Interviewer: What chemical problem does this site on UspA, a universal stress protein from Marinococcus, pose?

Designer: It is a mostly helical surface where leucine, isoleucine and tyrosine lie among charged side chains. A binder has to cover the greasy parts while leaving the charges water or a polar partner. Every binding verdict here comes from a prediction, and the structures too are computed, not measured.

Interviewer: The target sequence is: MSRYERILVGLDVLETPSYDAFEEACAMALEHRASLILAFVFDEHRYANLKRIDPRAVRYLKEKADYHLEAYKEKAMRRGVTNVQTVVDAGVPEKRLARHLCLTHNVDLILVGETGGPSFERIIRGRRSRTVASKASCEVRVVRNSRLASLNAYPRVE

The starting minibinder, 68 residues long, is: MNLTEEEVLEKIDKVADEVLKEAEERGFSKERIEYMKEKFKQFRDFLKKNGGSFLNILLLVIRSYVSN

Backbone model:
């Protein structure tokens, strides 16, 4: 009996790789025969300073995020996940993932990666700080990125 | 792997120089090249202030100035 029907994974497709979270999401989607949503939330605070330097840089980064997220979708489909969609959103990642996207897409489970950066801690703190929103029905699980420290932490740029 | 501040700044400087050299080879105007130099300096200052996690994003942005 399937436990999950709709799984969302929050991916960082620009700064820090989310490989372990992506792989776990694919494995769980296959195991439970669940729909998979690949989501990236553009963090308003981190990129506001770039917008002040060059607004076109932020537009370019959004286009690159769309491109990278589609590549993850293709990988998921090649692994056999049959119902995959992508979502690019903007705002405060912990709010958008754990509250807005969870409700909008009727999600049972949210997977997020643990990175060396603040997104993991913000996601956890955001749910706790938003105690009203903690009544949302979706489960949130953190997936450790076991290879982040031993591999190139910065994606190649070519 | 964590790069030192010096290594991060060396990498962005190297890529900025490569992109500026390519812009000269492709015949970009003097004004356009000076605009790029000013922007690359601002990106470098942003990287220094905000940390190495922005390195790869800024390299993508810098390379976009000669893309297409």
């Amino acid at each position: 009996m399937s436990r999950y029907e709709r799984i969302l994974v929050g991916l960082d497709v620009l700064e820090t790789p989310s490989y372990d979270a992506f792989e776990e999401a694919c494995a769980m989607a296959l195991e439970h025969r669940a729909s998979l949503i690949l989501a990236f939330v553009f963090d308003e605070h981190r990129y506001a300073n770039l917008k002040r330097i060059d607004p076109r840089a932020v537009r370019y980064l959004k286009e690159k995020a769309d491109y990278h997220l589609e590549a993850y979708k293709e990988k998921a489909m090649r692994r056999g996940v049959t119902n995959v969609q992508t979502v690019v959103d903007a705002g405060v990642p912990e709010k958008r993932l754990a509250r807005h996207l969870c409700l909008t897409h009727n999600v049972d489970l949210i997977l997020v990666g643990e990175t060396g950066g603040p997104s993991f801690e913000r996601i956890i703190r955001g749910r706790r700080s938003r105690t009203v929103a903690s009544k949302a029905s979706c489960e949130v699980r953190v997936v450790r990125n076991s290879r982040l420290a031993s591999l190139n932490a910065y994606p190649r740029v070519e | 792997m964590n790069l030192t501040e010096e290594e991060v700044l060396e990498k962005i400087d190297k890529v900025a120089d490569e992109v500026l050299k390519e812009a000269e080879e492709r015949g970009f105007s003097k004004e356009r090249i000076e605009y790029m130099k000013e922007k690359f300096k601002q990106f470098r200052d942003f990287l220094k202030k905000n940390g190495g996690s922005f390195l790869n994003i800024l390299l993508l942005v810098i390379r976009s100035y000669v893309s297409n």

Each variant comes from the best design so far, the parent. What does Asn56 to Lys, in the binder's third helix, do?

Designer: It is predicted to strengthen binding, and becomes the parent. Asparagine only grazes target Val157, while lysine also brushes target Leu14, Glu15 and Pro17 as the binder shifts. Attraction to Glu15 may help, though these contacts are light.

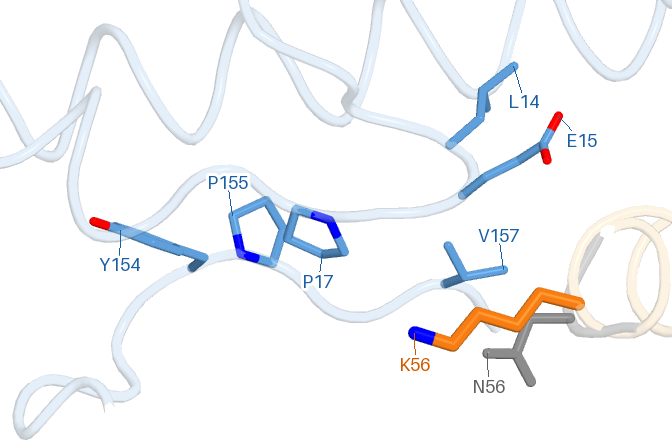
Asn56 to Lys, with the old side chain gray, the new one orange, and target residues including Glu15 and Val157 blue. The close-ups each come from a single predicted structure, whose polar contacts are dashed; the text counts only contacts that most of the models share.

Interviewer: What about Arg32 to Gln, Phe46 to Trp and Ser53 to Gln together?

Designer: Computed binding drops sharply, with no reliable placement of the binder. In the parent, Phe46 in the second helix rests against target Asn49, Leu50 and Ile53, Ser53 hydrogen-bonds to target Arg46, and Arg32 has no lasting contact. Larger side chains may crowd the interface, but no single swap can be blamed.

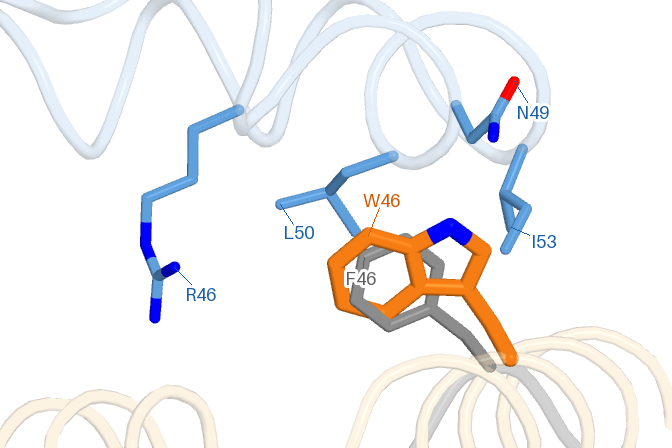
Phe46 to Trp, overlaid on the parent's pose, beside target Asn49, Leu50 and Ile53.

Interviewer: And Ser67 to Glu, in the binder's tail?

Designer: Predicted binding is essentially unchanged, so the parent stays. Glutamate hydrogen-bonds to target Tyr60 where serine had no regular partner, but binder Leu60 leaves target Val157, possibly cancelling the gain.

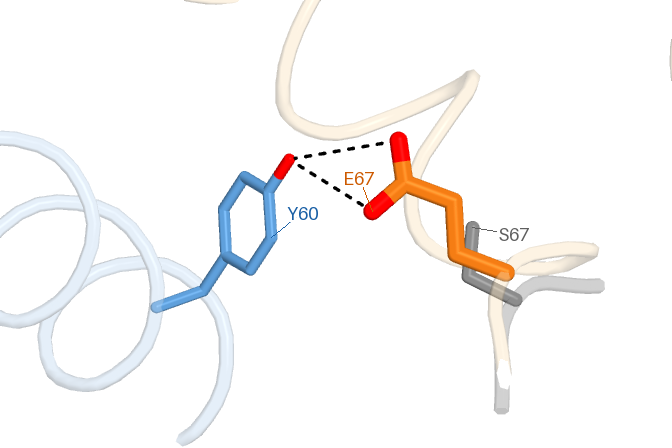
Ser67 to Glu beside target Tyr60.

Interviewer: How do Lys11 to Ile, Ala16 to Ser and Tyr35 to Glu fare?

Designer: That variant underperforms in silico. The two first-helix positions make no steady target contact either way. Glu35 gives up tyrosine's faint touch on target Arg56, the binder moves, and its Leu60 loses target Leu61. The cause may be indirect.

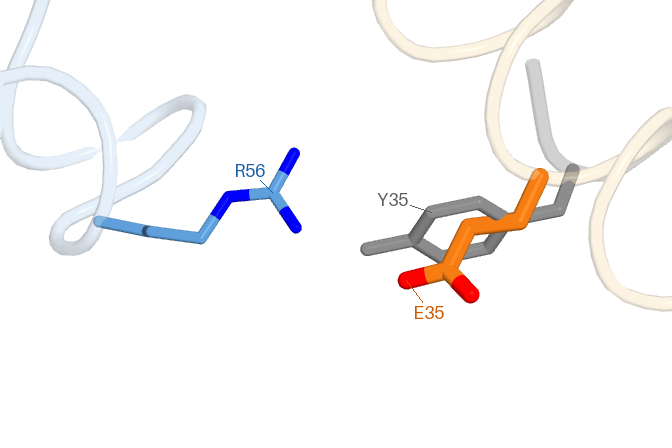
Tyr35 to Glu with target Arg56.

Interviewer: What happens with Gln42 to Tyr plus Leu60 to Ser?

Designer: The pair is predicted to destabilize the complex severely, leaving no trustworthy arrangement. Gln42 had leaned on target Ile53, and Leu60 on target Leu61, Val157 and Glu158. Either the added ring or the lost nonpolar surface could be responsible.

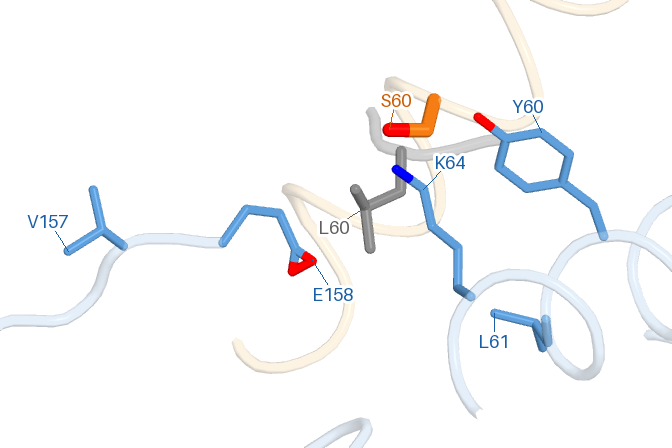
Leu60 to Ser with target Leu61, Val157 and Glu158.

Interviewer: And Phe43 to Leu, in the second helix?

Designer: Computed binding goes down. The ring spans target Leu50, Ile53 and Asp54, whereas the smaller leucine keeps only Ile53. The binder resettles and gains some third-helix contacts, but its Phe46 loses target Asn49 and Ile53, and its Ser53 loses the bond to target Arg46. In this parent, the ring seems to help seat the second helix.

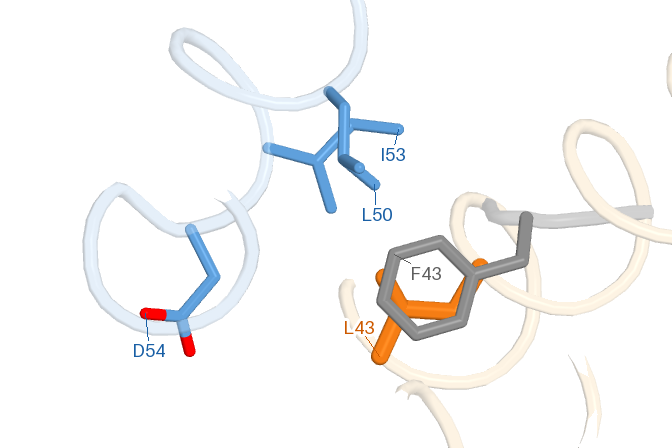
Phe43 to Leu with target Leu50, Ile53 and Asp54.

Interviewer: What of Lys39 to Gln, Phe46 to Tyr and Ile57 to Leu?

Designer: They are predicted to weaken binding greatly, and no dependable pose emerges. Three contact points change at once: Lys39 bonds to the backbone of target Ile53, Phe46 covers the patch around target Leu50, and Ile57 nestles among target Leu14, Glu15, Tyr47 and Leu61. Even conservative swaps alter reach, polarity and branching, any of which might matter.

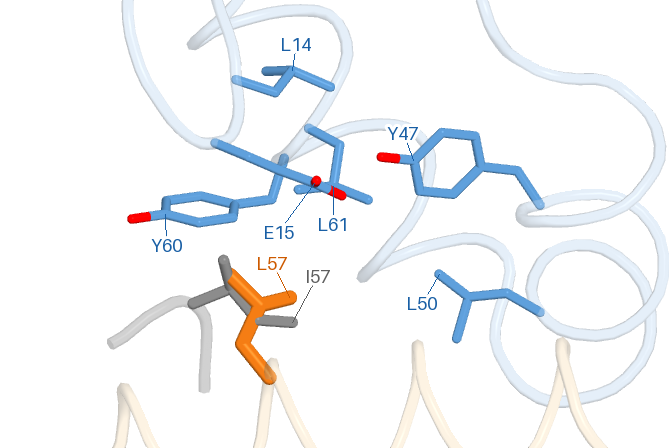
Ile57 to Leu among target Leu14, Glu15, Tyr47 and Leu61.

Interviewer: How about Leu60 to His with Tyr65 to His?

Designer: This variant underperforms badly in silico, with no clear binding position. Histidine is more polar than Leu60, which lay against target Leu61 and Val157, and may be too short to replace the hydrogen bond from Tyr65 to target Asp54.

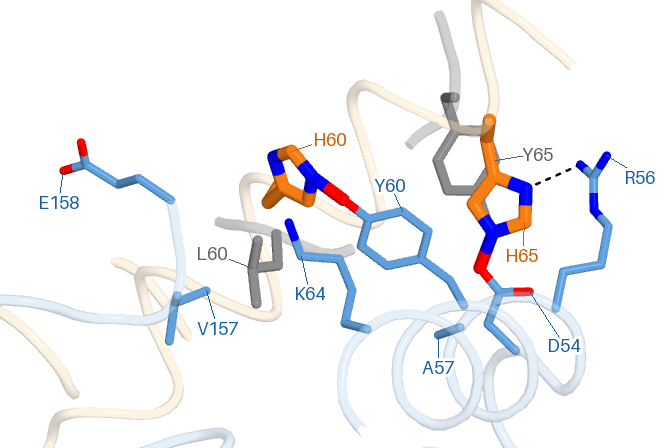
Leu60 to His and Tyr65 to His with target Asp54, Tyr60 and Val157.

Interviewer: What does Lys56 to Tyr do?

Designer: It lowers computed binding. Lysine's light contacts around target Glu15 give way to a graze on target Pro155, and as the binder shifts, its Leu60 loses target Leu61 and Val157. Lysine beats both asparagine and tyrosine here, suggesting that a flexible positive side chain suits the spot.

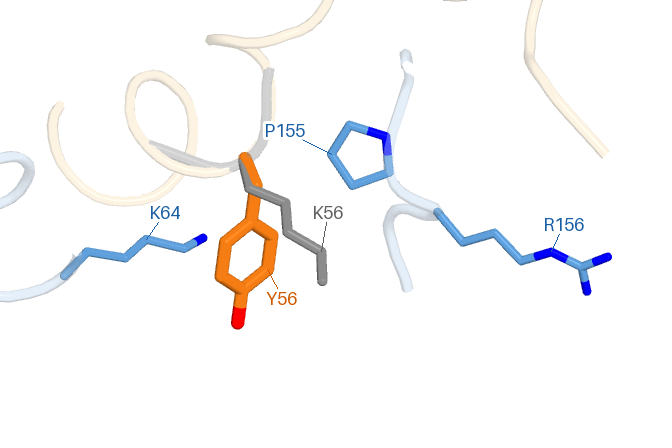
Lys56 to Tyr, with the parent overlaid on the new pose, near target Lys64, Pro155 and Arg156.

Interviewer: And Arg32 to Met, Phe43 to Asn and Phe46 to Leu?

Designer: Predicted binding falls steeply, and the binder's placement becomes uncertain. Arg32 had no steady contact, so the likelier cause is removing both rings that covered target Leu50 and Ile53.

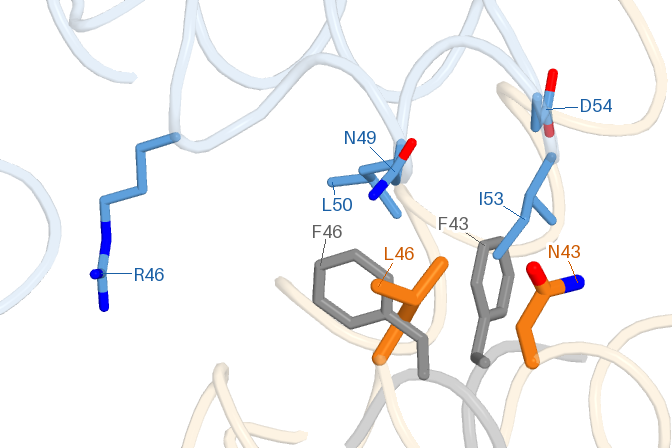
Phe43 to Asn and Phe46 to Leu, overlaid on the parent's pose, near target Leu50 and Ile53.

Interviewer: What about Phe54 to Trp with Leu60 to Met, both in the third helix?

Designer: The variant outperforms the parent in silico and replaces it. Tryptophan lies against target Arg46 and Tyr47 as phenylalanine did, while methionine trades leucine's partners for target Lys64. Binder Lys39 gains packing against target Ile53, though binder Ser53 loses its hydrogen bond. A broader ring may suit the arginine, or flexible methionine may fit more easily; the effects cannot be separated.

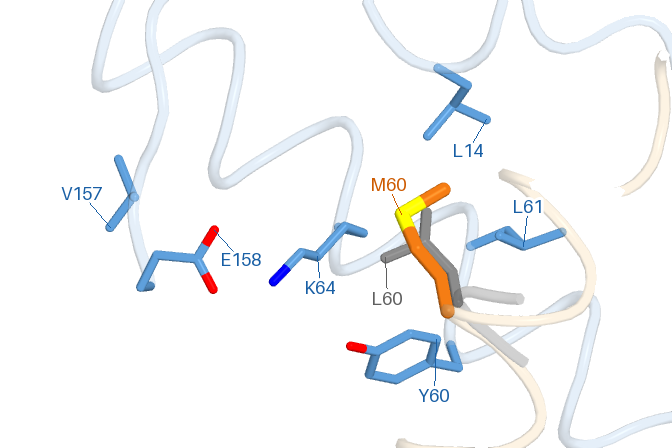
Leu60 to Met with target Leu61, Lys64 and Val157.

Interviewer: How does that parent take Phe43 to Leu, Asn50 to Glu and Ser67 to Glu?

Designer: Together they are predicted to stabilize the complex, and all three carry forward. Leu43 only skims target Leu50 and Ile53, which the ring had covered. Glu50 newly brushes target Asn49, and Glu67 both bonds to and rests on target Tyr60. Binder Ser64 gains a hydrogen bond to target Arg56, while Lys39 loses its added packing. Leu43 alone hurt earlier and Glu67 alone was neutral, so the gain may come from Glu50, the combination or the changed parent.

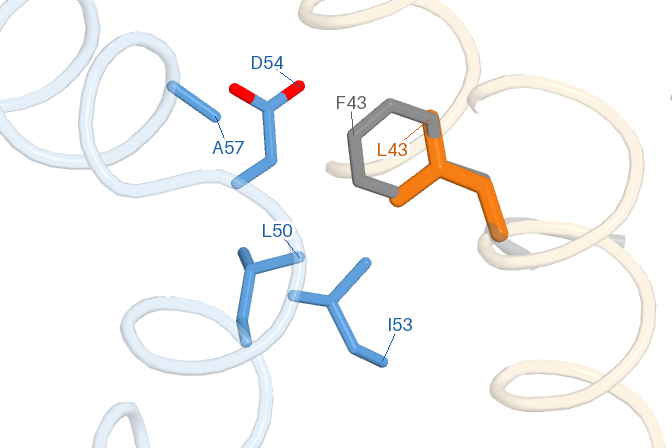
Phe43 to Leu beside target Leu50, Ile53, Asp54 and Ala57.

Interviewer: And Leu43 to Pro, Val61 to Ile and Tyr65 to Phe?

Designer: Computed binding plunges, with no credible pose. Proline may disrupt the second helix, isoleucine adds bulk where Val61 meets target Ala57 and Leu61, and phenylalanine lacks the hydroxyl for bonding to target Asp54.

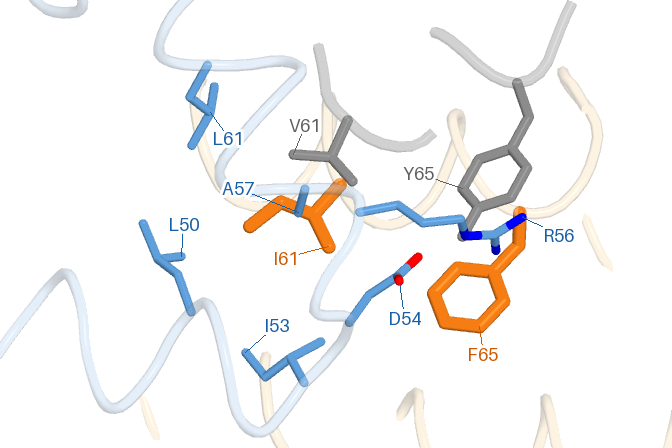
Val61 to Ile and Tyr65 to Phe with target Asp54, Arg56, Ala57 and Leu61.

Interviewer: What does Val61 to Asp do alone?

Designer: It is predicted to weaken binding drastically, and the binder finds no convincing position. Valine sits against nonpolar target Ala57 and Leu61, where a carboxylate would probably shed water without gaining a partner.

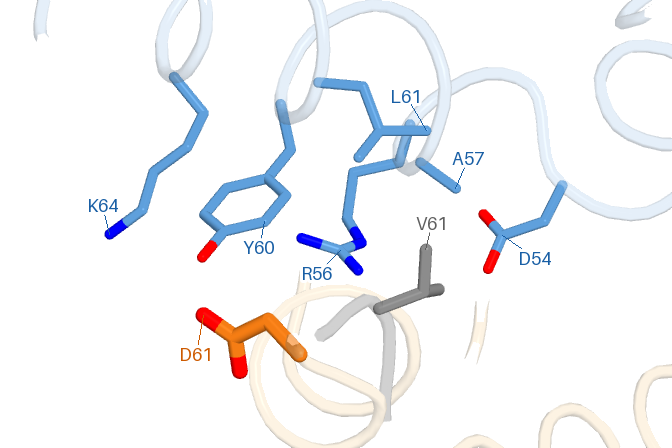
Val61 to Asp, overlaid on the parent's pose, near target Ala57 and Leu61.

Interviewer: And Trp54 to Phe with Val61 to Ile?

Designer: That pair underperforms by a wide margin in silico. Phe54 keeps target Arg46 and Tyr47, and Ile61 adds target Leu50 to valine's partners. Binder Ser53 regains its bond, while Glu67 stops resting on target Tyr60. These contacts do not explain so large a loss.

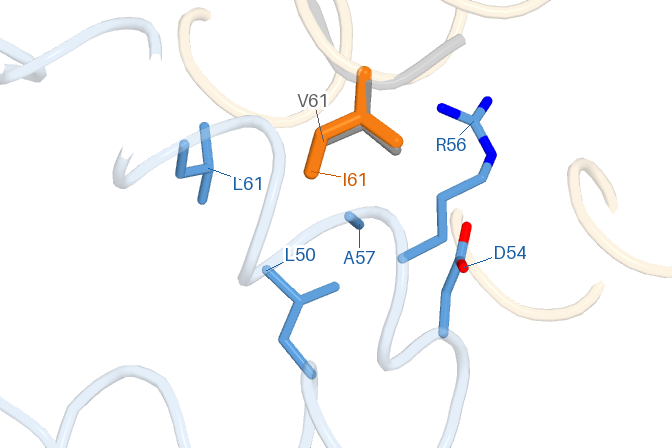
Val61 to Ile with target Leu50, Ala57 and Leu61.

Interviewer: What follows from Trp54 to Asp, Lys56 to Trp and Ser64 to Gln?

Designer: A large fall in computed binding, without a reliable model of the complex. The swaps remove the ring on target Arg46 and Tyr47, the positive charge near target Glu15, and the small hydroxyl side chain by target Arg56. Any could contribute.

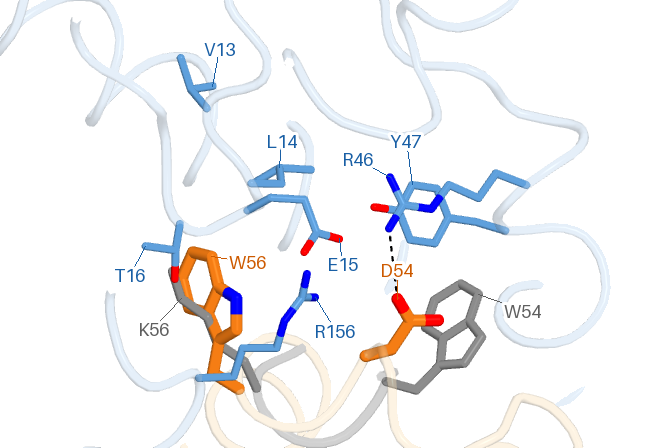
Trp54 to Asp and Lys56 to Trp with target Leu14, Glu15, Arg46 and Tyr47.

Interviewer: Suppose Lys56 to Trp and Ser64 to Gln come with Leu58 to Tyr instead?

Designer: The complex is again predicted to be far less stable, its geometry unresolved. Leu58 had rested on target Leu50, where tyrosine may be too large. The two repeated swaps are also suspects, though neither is isolated.

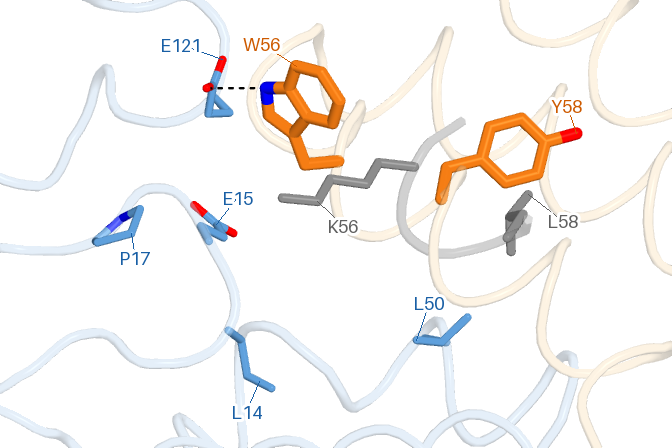
Lys56 to Trp and Leu58 to Tyr with target Leu14, Glu15 and Leu50.

Interviewer: How about Ile57 to Val and Ser64 to Asn?

Designer: Computed binding goes down. Valine retains isoleucine's partners, target Leu14, Glu15 and Leu61, but Asn64 loses the bond to target Arg56. Binder Tyr65 also comes off that arginine, and Glu67 loses target Tyr60. Although Leu43 settles onto target Ile53, the binder's tail end appears to loosen.

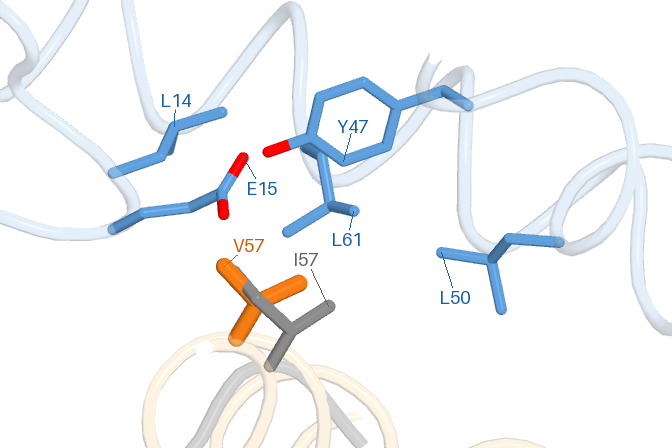
Ile57 to Val with target Leu14, Glu15 and Leu61.

Interviewer: And Trp54 to Phe with Met60 to Pro?

Designer: They are predicted to weaken binding greatly. Phe54 keeps target Arg46 but loses Tyr47, and Pro60 exchanges methionine's several light touches for packing against target Tyr60. The binder shifts, losing hydrogen bonds to target Arg56 and Tyr60. Proline may distort the third helix, and the smaller ring may add to the cost.

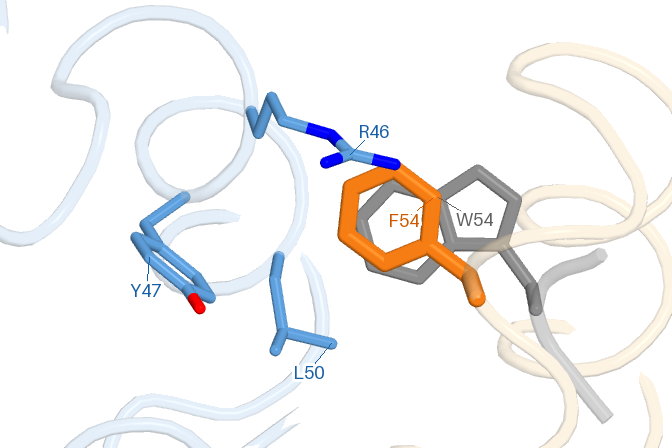
Trp54 to Phe with target Arg46, Tyr47 and Leu50.

Interviewer: Which design comes out best overall?

Designer: The one carrying Leu43, Glu50, Trp54, Lys56, Met60 and Glu67, which far outperforms the start in silico and has a confidently predicted interface.

Its sequence is: MNLTEEEVLEKIDKVADEVLKEAEERGFSKERIEYMKEKFKQLRDFLKKEGGSWLKILLMVIRSYVEN

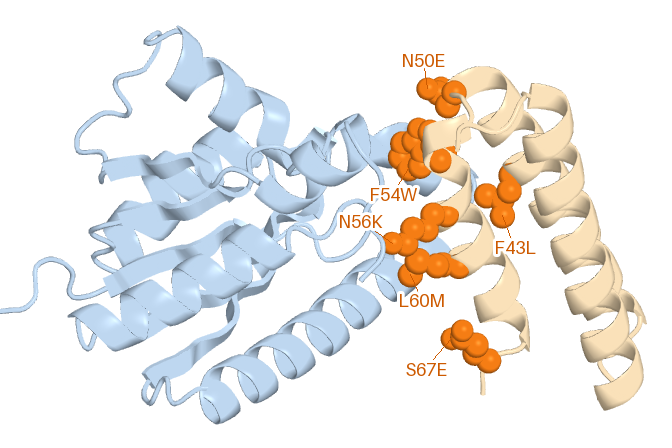
The whole final complex, with the target pale blue, the binder pale orange, and side chains that differ from the start as orange spheres.

Interviewer: So what does this target want from a binder?

Designer: The predictions favor a nonpolar center spread over two helices. Binder Phe46 covers target Leu50 and Ile53, helped by Leu58 and Gln42. Ile57 reaches target Leu14 and Leu61, and small, uncharged Val61 meets target Ala57. A broad ring at binder position 54 appears to suit target Arg46 and Tyr47, although that swap never occurs alone.

Around the rim they favor polar partners: Lys39 for the backbone of target Ile53, Ser64 for target Arg56, Tyr65 for target Asp54, and Lys56 near target Glu15. Glu67 bonds to target Tyr60 but brings no predicted gain by itself.

The clearest things to avoid in the binder are a negative charge at 61 and tyrosine in place of Lys56. Combined swaps also argue, less directly, against proline in the contact helices, extra bulk at 61 or 64, and replacing Phe46 or Tyr65. At binder position 43, whether leucine can stand in for phenylalanine seems to depend on the rest of the design.